The target is a bacterial DUF4242 domain-containing protein.

Target sequence: MAKVLVMRYDKGKVPPSAVTDEFKKTLGGALGKYLEENPQVKFNGLYVNEEGTGICDWEAPDAQAVKKFIDSAGGSYDEIIAVDKLL

Starting minibinder sequence: MSIEELLREILEKETSEEILELVERNVTSEEEARRLGEAIYREYVRNGYPFMGGFAYKLMERLTSLEDMRAGLAIFAGQLADARERRRRAN

This is the structural model for those sequences.
């Protein structure tokens, strides 16, 4: 398992006006069900700023596993990178 | 123009700004917004993305102002366009 980050600075941005408590609840519930069917990936969180720039935190065998999952779902992203947690 | 024609034009845009402008110009009522949301849902499913389609539809059902509906429509239409383009390039 590797740490994989999904970078969201252009096409993958999360618009700030769409980030409501109802959006968070809907995303978490729907994503949770979908992830139960896809145990090869684990979602750890989505972090966004006021501009909609964001990073998704995943655990997966590699970046390709996350890319395949997101592509199969029809989601968006700008870059997907495997990283080491150094600290 | 028809909702189907509007969606086709939206899907040909390259930037989020272009999509939002098109949605703002052409979606002027809650009824039009919901019709476009249904069209986006159907197009997601047609392209093999039932999860994103269902998610988008459920989220847009919860939005109550026209401004919020337009923002949601632009987001999901843009994501649909991006997913279609990625699949097209993969083939």
């Amino acid at each position: 398992m590797a740490k994989v980050l999904v970078m969201r600075y252009d096409k993958g941005k999360v618009p700030p006006s769409a980030v409501t408590d109802e959006f968070k609840k809907t995303l978490g519930g729907a994503l949770g069900k979908y992830l139960e069917e896809n145990p090869q990936v684990k979602f750890n969180g989505l972090y966004v700023n006021e501009e909609g720039t964001g990073i998704c935190d995943w655990e997966a065998p590699d970046a390709q596993a996350v890319k395949k999952f997101i592509d199969s779902a029809g989601g968006s992203y700008d870059e997907i990178i495997a990283v080491d947690k150094l600290l | 123009m028809s909702i189907e024609e509007l969606l086709r034009e939206i899907l040909e845009k390259e930037t989020s700004e272009e999509i939002l402008e098109l949605v703002e110009r052409n979606v002027t009522s809650e009824e039009e917004a919901r019709r476009l949301g249904e069209a986006i849902y159907r197009e997601y499913v047609r392209n093999g993305y039932p999860f994103m389609g269902g998610f988008a539809y459920k989220l847009m059902e919860r939005l109550t102002s026209l401004e919020d509906m337009r923002a949601g429509l632009a987001i999901f239409a843009g994501q649909l366009a991006d997913a279609r383009e990625r699949r097209r390039r993969a083939n």

All structures and binding outcomes here are computed predictions, and none has been tested by experiment.

## Trial 1

The substitutions are Y44→M and R86→L. Binder Y44, in helix 3, grazes target G74. Binder R86, in helix 5, forms a salt bridge with target D71, hydrogen-bonds to the G75 backbone and rests against Y77. If this variant were made, would it lose grip on the target?

Result: Yes, its grip is predicted to loosen, and the starting design remains the reference. No reliable bound arrangement emerges. Leucine cannot make arginine's polar contacts, which may matter, but Y44→M could also contribute.

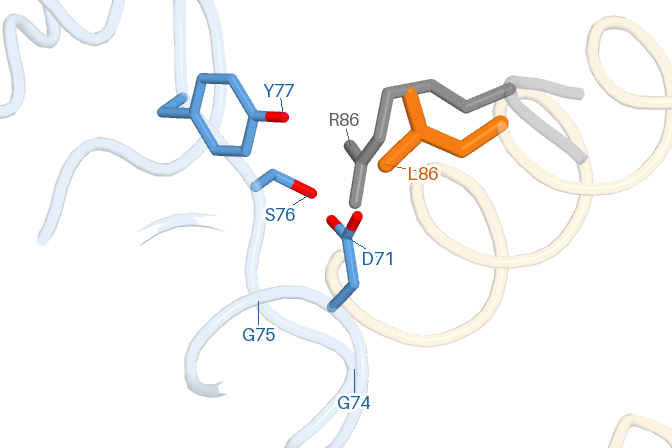
R86→L near target D71, G75 and Y77, with the old side chain gray, the new one orange and target residues blue. The close-ups each come from a single predicted structure, whose polar contacts are dashed; the text follows the consensus of the predictions, so the two can differ.

## Trial 2

Binder R62, in helix 4, forms a salt bridge with target E22. If we make R62→N, do we lose affinity?

Result: No, predicted affinity rises, and this variant becomes the reference. N62 lies against target E22, and binder K58 now meets target T26, while binder Y49 leaves target S72. The salt bridge appears dispensable, and the shorter side chain may let the helix settle differently.

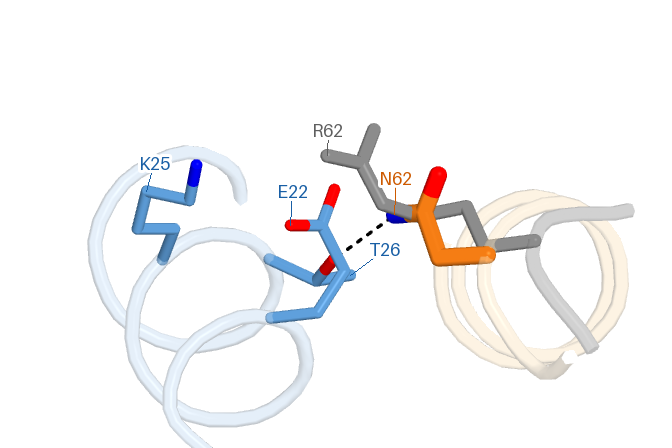
R62→N beside target E22, K25 and T26.

## Trial 3

Binder M52, in helix 4, lies against the target loop at G74 and G75. Does the M52→S variant represent an improvement in binding?

Result: No, a large predicted regression, so the reference stands. The variant cannot be placed confidently on the target. Glycines leave the loop backbone exposed, and methionine probably covers it in a way that small, polar serine cannot.

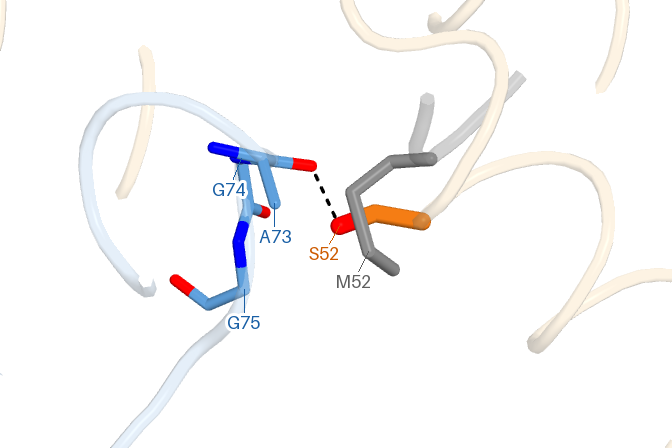
M52→S beside target A73, G74 and G75.

## Trial 4

In binder helix 4, G53 has no lasting target contact, while L59 touches target F23. Would a variant with G53→A and L59→D lose grip?

Result: Yes, its modelled grip loosens greatly, and the reference is kept. There is no dependable bound structure. Placing a charge against an aromatic ring is a likely cost, although the added methyl group at binder position 53 cannot be ruled out.

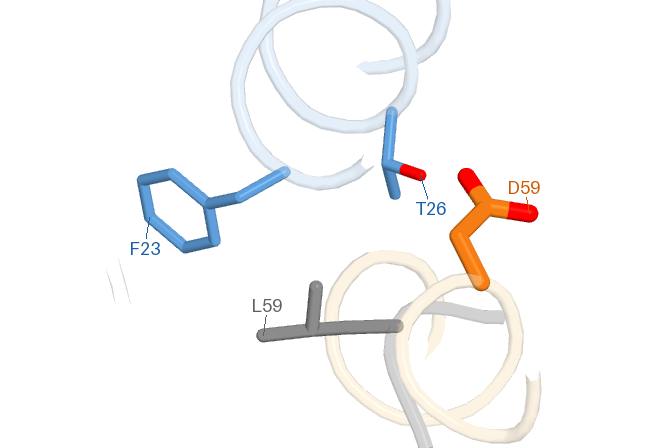
L59→D near target F23 and T26, with the variant overlaid on the earlier design's pose.

## Trial 5

In binder helix 5, G72 makes no steady contact with the target, and I75 rests on target P15. If we make G72→A and I75→L, do we lose affinity?

Result: No, we gain predicted affinity, and both substitutions enter the reference. L75 meets target A18 and F23, while A72 stays off the interface. Binder L59 and L63 reach target E22, and binder D68 reaches target T20, though binder R86 loses its salt bridge. Alanine may steady the helix and leucine may suit this nonpolar patch, but their effects are not separated.

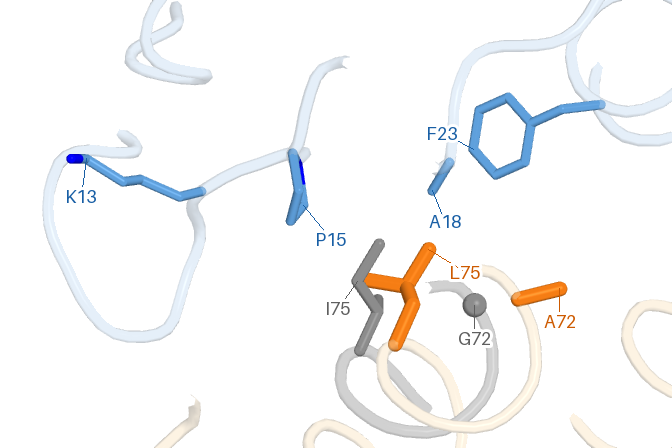
I75→L and G72→A with target K13, P15, A18 and F23.

## Trial 6

Binder F55 touches target F23, T26 and L27, and binder L59 touches E22, F23 and T26 on the same target helix. Binder A83 meets target G74. Does combining F55→Y, L59→Q and A83→G improve binding?

Result: No, predicted binding is far worse, and the reference is unchanged. No convincing complex forms in the model. Plausibly, the new polar groups on helix 4 suit the largely nonpolar surface poorly, and glycine may also weaken helix 5.

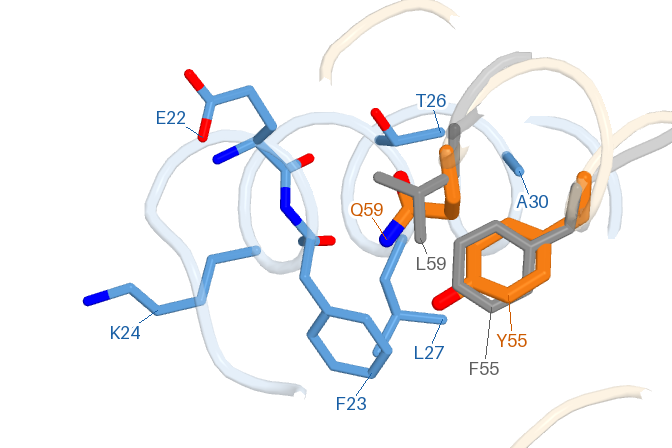
F55→Y and L59→Q, overlaid on the earlier design's pose, near target E22, F23, T26 and L27.

## Trial 7

Binder E17, in helix 2, has no stable target contact. Binder N62 now touches target E22 and hydrogen-bonds to T26. If the E17→R, N62→R variant were made, would it lose grip?

Result: No, its grip is expected to tighten, and it becomes the reference. R62 lies along target E22 and T26 and keeps the hydrogen bond, without its original salt bridge. Binder F51 shifts from target Y34 to F69. Arginine may fit differently after the helix 5 changes, which would reconcile this with trial 2, or the gain may come from E17→R.

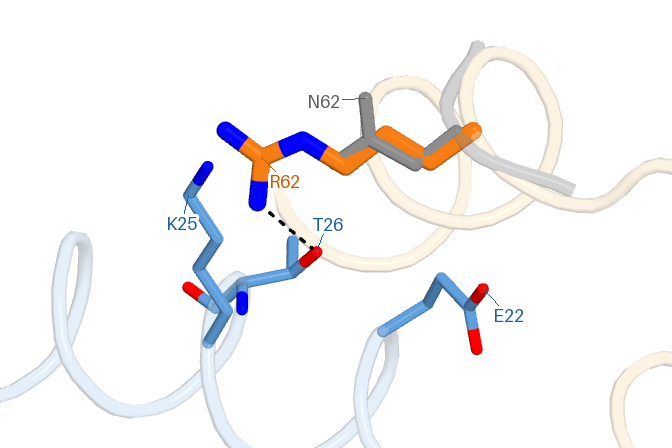
N62→R beside target E22, K25 and T26.

## Trial 8

Binder I10, in helix 1, is off the interface, while binder L75 contacts target A18 and F23. If we make I10→L and L75→I, do we lose affinity?

Result: Yes, predicted affinity falls sharply, and neither substitution is kept. L10 stays off the interface, and I75 turns to target V14 and P15. Binder S16 gains hydrogen bonds to the target backbone, but binder F51, M52 and L63 lose target F69, A73 and E22, respectively. Isoleucine branches closer to the backbone than leucine and may shift how the binder sits.

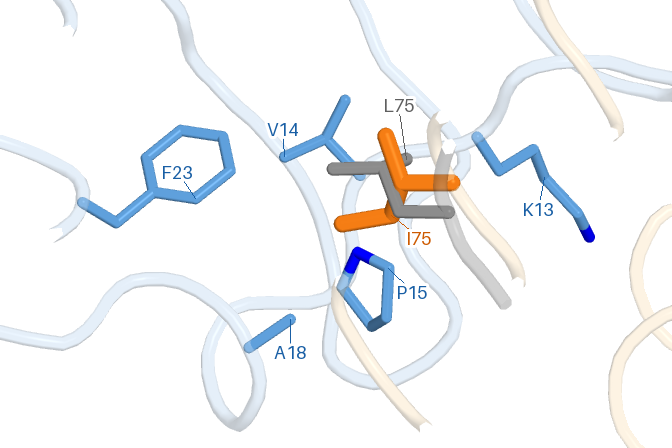
L75→I among target V14, P15, A18 and F23.

## Trial 9

Binder T64 sits in a loop without a steady target contact, and binder L75 rests on target A18 and F23. Does pairing T64→S with L75→I represent an improvement?

Result: No, a large regression in computed binding, so the reference holds. S64 makes no lasting contact, and I75 touches target V14, P15 and F23. Binder F51, M52 and L63 lose the same partners as in trial 8, which points toward the shared L75→I.

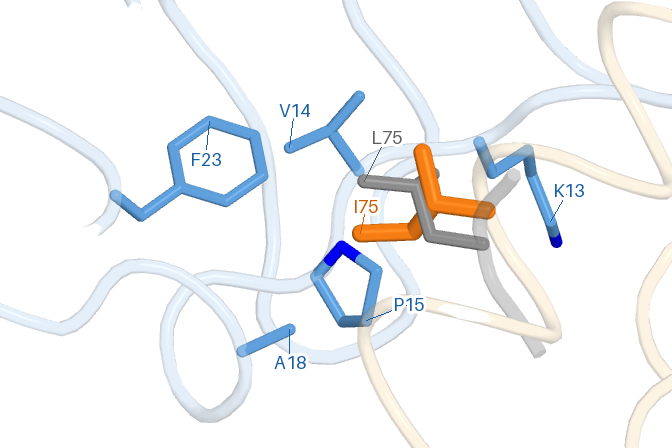
L75→I with target K13, V14, P15, A18 and F23.

## Trial 10

Binder Y44 and loop residue G48 only brush target G74 and S72, respectively. Binder R62 lies along target E22 and hydrogen-bonds to T26. Would a variant with Y44→F, G48→L and R62→Y lose grip?

Result: Yes, its predicted grip is far looser, and the reference stays. Its placement on the target is uncertain. A rigid ring may not reproduce arginine's fit, and leucine may strain a loop built around glycine, but no single cause is isolated.

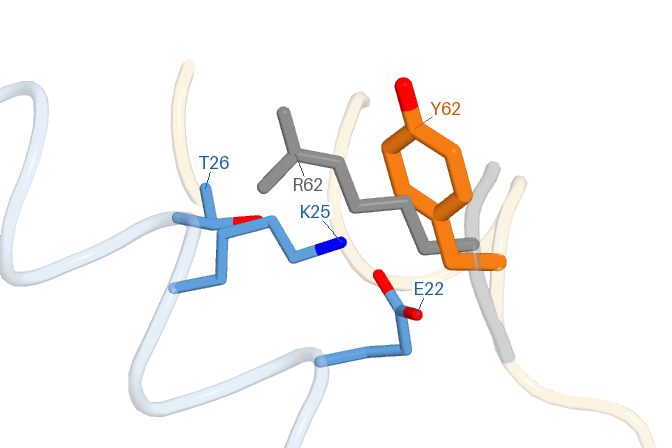
R62→Y beside target E22, K25 and T26.

## Trial 11

Binder E30, in helix 3, has no regular target partner, and binder L75 meets target A18 and F23. If we make E30→I and L75→I, do we lose affinity?

Result: Yes, modelled affinity drops steeply, leaving the reference in place. I30 remains off the interface, while I75 spans target V14, P15, A18 and F23. However, binder F51 leaves target F69, binder R62 leaves target E22, and binder R86 loses its hydrogen bond to target Y77. Broader local contact apparently does not offset losses elsewhere.

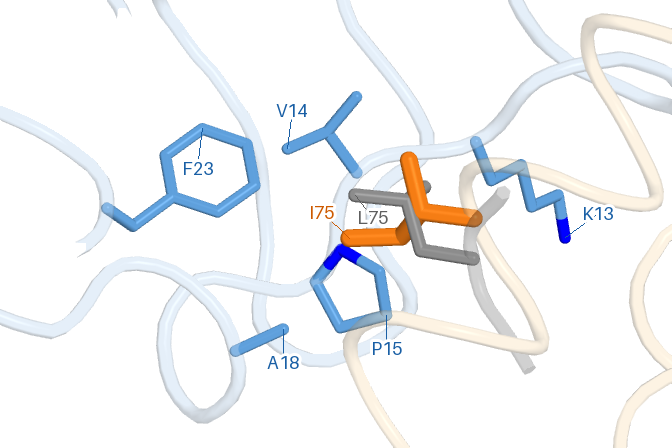
L75→I near target V14, P15, A18 and F23.

## Trial 12

In binder helix 5, L75 touches target A18 and F23, while R87 has no persistent target contact. Is the L75→I, R87→K variant an improvement in binding?

Result: No, it is predicted to be much worse, and the reference is retained. K87 finds no steady partner, and I75 moves to target V14 and P15. Binder F51 again loses target F69, and binder M52 loses both its packing and its backbone hydrogen bond with target A73. The recurring pattern suggests that isoleucine unsettles this reference.

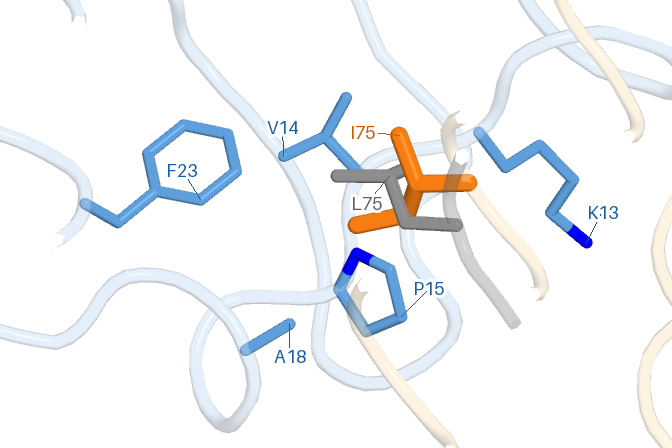
L75→I alongside target V14, P15, A18 and F23.

## Trial 13

Binder R62 contacts target E22 and hydrogen-bonds to T26. Binder R86 leans on target Y77 and hydrogen-bonds to its backbone. If the R62→Y, R86→N variant were made, would it lose grip?

Result: Yes, its computed grip weakens greatly, so the reference keeps both arginines. No trustworthy bound arrangement is found. Asparagine may be too short to reach target Y77, and tyrosine may fit poorly beside target T26, but neither is tested alone.

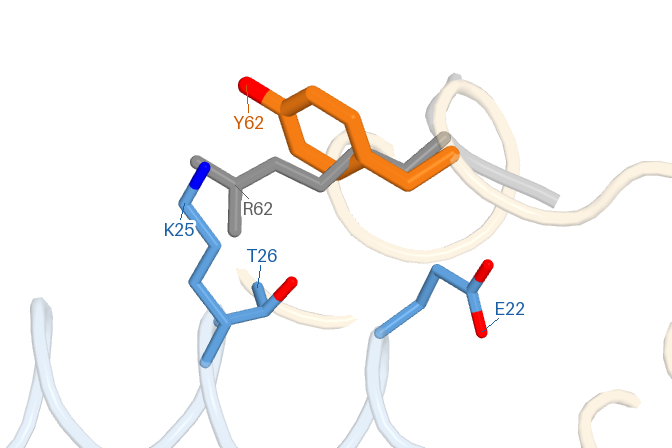
R62→Y near target E22, K25 and T26, with the variant superimposed on the earlier design's pose.

## Trial 14

Binder E30 and P50, the latter at the start of helix 4, have no steady target contacts. Binder L75 sits against target A18 and F23. If we make E30→I, P50→F and L75→I, do we lose affinity?

Result: No, predicted affinity increases, and all three enter the reference. I75 spans target V14, P15, A18 and F23, and binder D82 gains a hydrogen bond to the target Y77 backbone. The contacts lost in trial 11 survive.

Only P50→F distinguishes this variant from that one, so it accounts for the reversal. Neither F50 nor I30 steadily touches the target, so direct contact does not explain the gain. Replacing proline may change how helix 4 begins or packs within the binder.

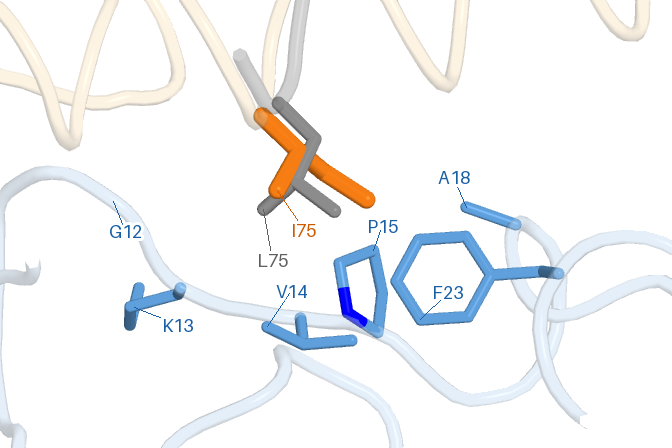
L75→I with target G12, V14, P15, A18 and F23.

## Trial 15

In the binder's loops, E14 grazes target K11, and Y49 covers target A73 and G74. Binder I75 spans target V14, P15, A18 and F23. Do E14→T, Y49→K and I75→L together improve binding?

Result: No, they give a large predicted regression, and the reference stands. T14 has no steady contact. K49 still touches target A73 and G74 and hydrogen-bonds to the D71 backbone. L75 keeps only target V14 and F23, and binder A83 leaves target G74. Losing the aromatic ring may be costly, or leucine may fit less well once binder F50 is present.

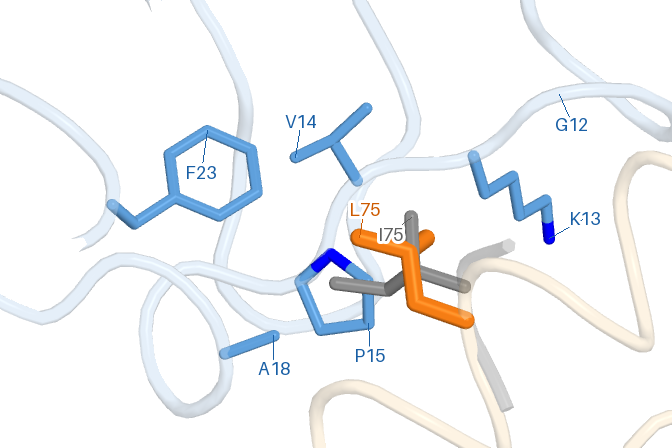
I75→L among target V14, P15, A18 and F23.

## Trial 16

Binder Y49 lies over target A73 and G74, binder I75 contacts target V14, P15, A18 and F23, and binder R87 is off the interface. Would a variant with Y49→L, I75→T and R87→Q lose grip?

Result: Yes, a much looser grip is predicted, and none is carried forward. L49 retains only target G74, T75 retains only target V14, and Q87 has no lasting partner. The smaller side chains at 49 and 75 probably cover too little nonpolar surface.

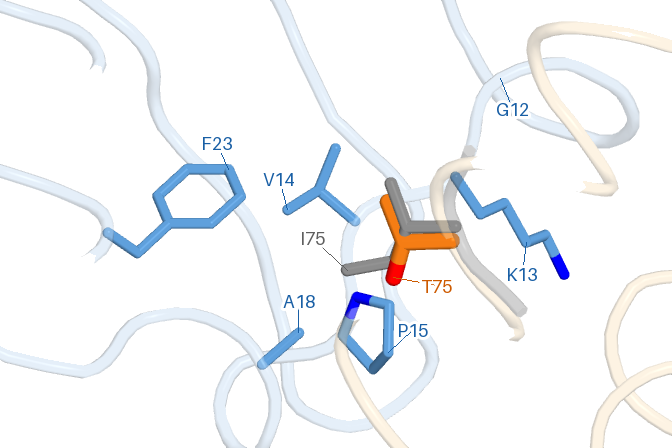
I75→T among target V14, P15, A18 and F23.

## Trial 17

Binder F51, in helix 4, nestles among target L27, A30, L31, F69 and A73. In binder helix 5, A71 touches target A18, and R87 has no steady contact. If we make F51→K, A71→H and R87→F, do we lose affinity?

Result: Yes, expected affinity falls a long way, and the reference is unchanged. K51 reaches only target F69 and A73, H71 still meets target A18, and F87 stays off the interface. Exchanging a ring for a charge in a hydrophobic pocket is the likeliest cause, though it is not isolated.

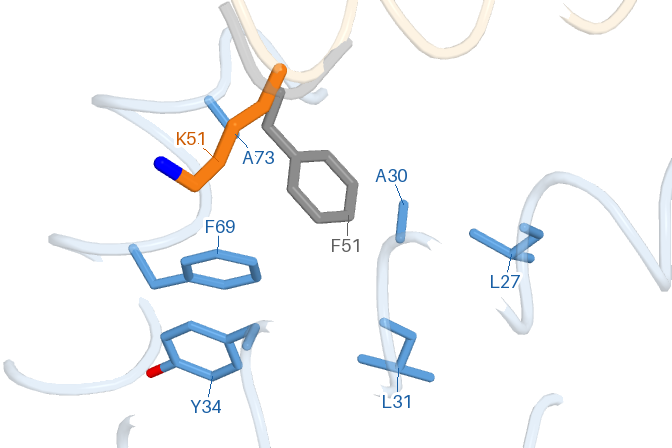
F51→K among target L27, A30, L31, F69 and A73.

## What the predictions favor

The best design is the one from trial 14: MSIEELLREILEKETSREILELVERNVTSIEEARRLGEAIYREYVRNGYFFMGGFAYKLMERLTSLEDMRAALAIFAGQLADARERRRRAN

Its predicted binding is far better than the starting design's, and its interface is modelled with confidence. It carries E17→R, E30→I, P50→F and G72→A, while positions 62 and 75 have returned to their original residues. None of the four changed residues steadily touches the target, so the benefit is probably indirect, through the binder's shape or seating.

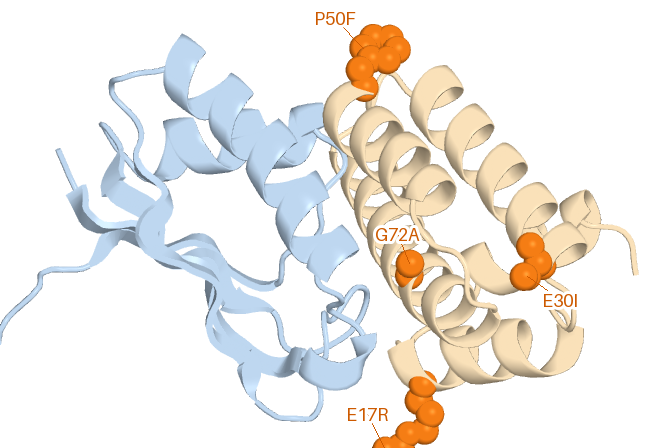
The final complex, with the target pale blue, the binder pale orange and side chains that differ from the start as orange spheres.

The predictions favor a hydrophobic face on binder helix 4: aromatic F51 in the pocket around target L27, L31 and F69, with F55 and L59 over target F23 and T26. They also favor large side chains, binder Y49 and M52, across the target's small A73 and G74.

Binder position 75 does best with a branched hydrophobic residue near target A18 and F23. Leucine is favored in the designs with binder P50, and isoleucine works once F50 is present, so similar side chains need judging in context.

Around this core, the favored polar side chains make hydrogen bonds: binder R62 to target T26, binder S16 and Q79 to the target backbone around G12, and binder D82 and R86 to the target Y77 backbone. Asparagine also serves at binder position 62, and the starting salt bridges appear unnecessary.

The clearest thing to avoid is shrinking binder M52 to serine. Evidence from combined substitutions also argues against charged or polar replacements at binder positions 51, 55, 59 and 75, tyrosine at 62, loss of the ring at 49, and shorter side chains at 86.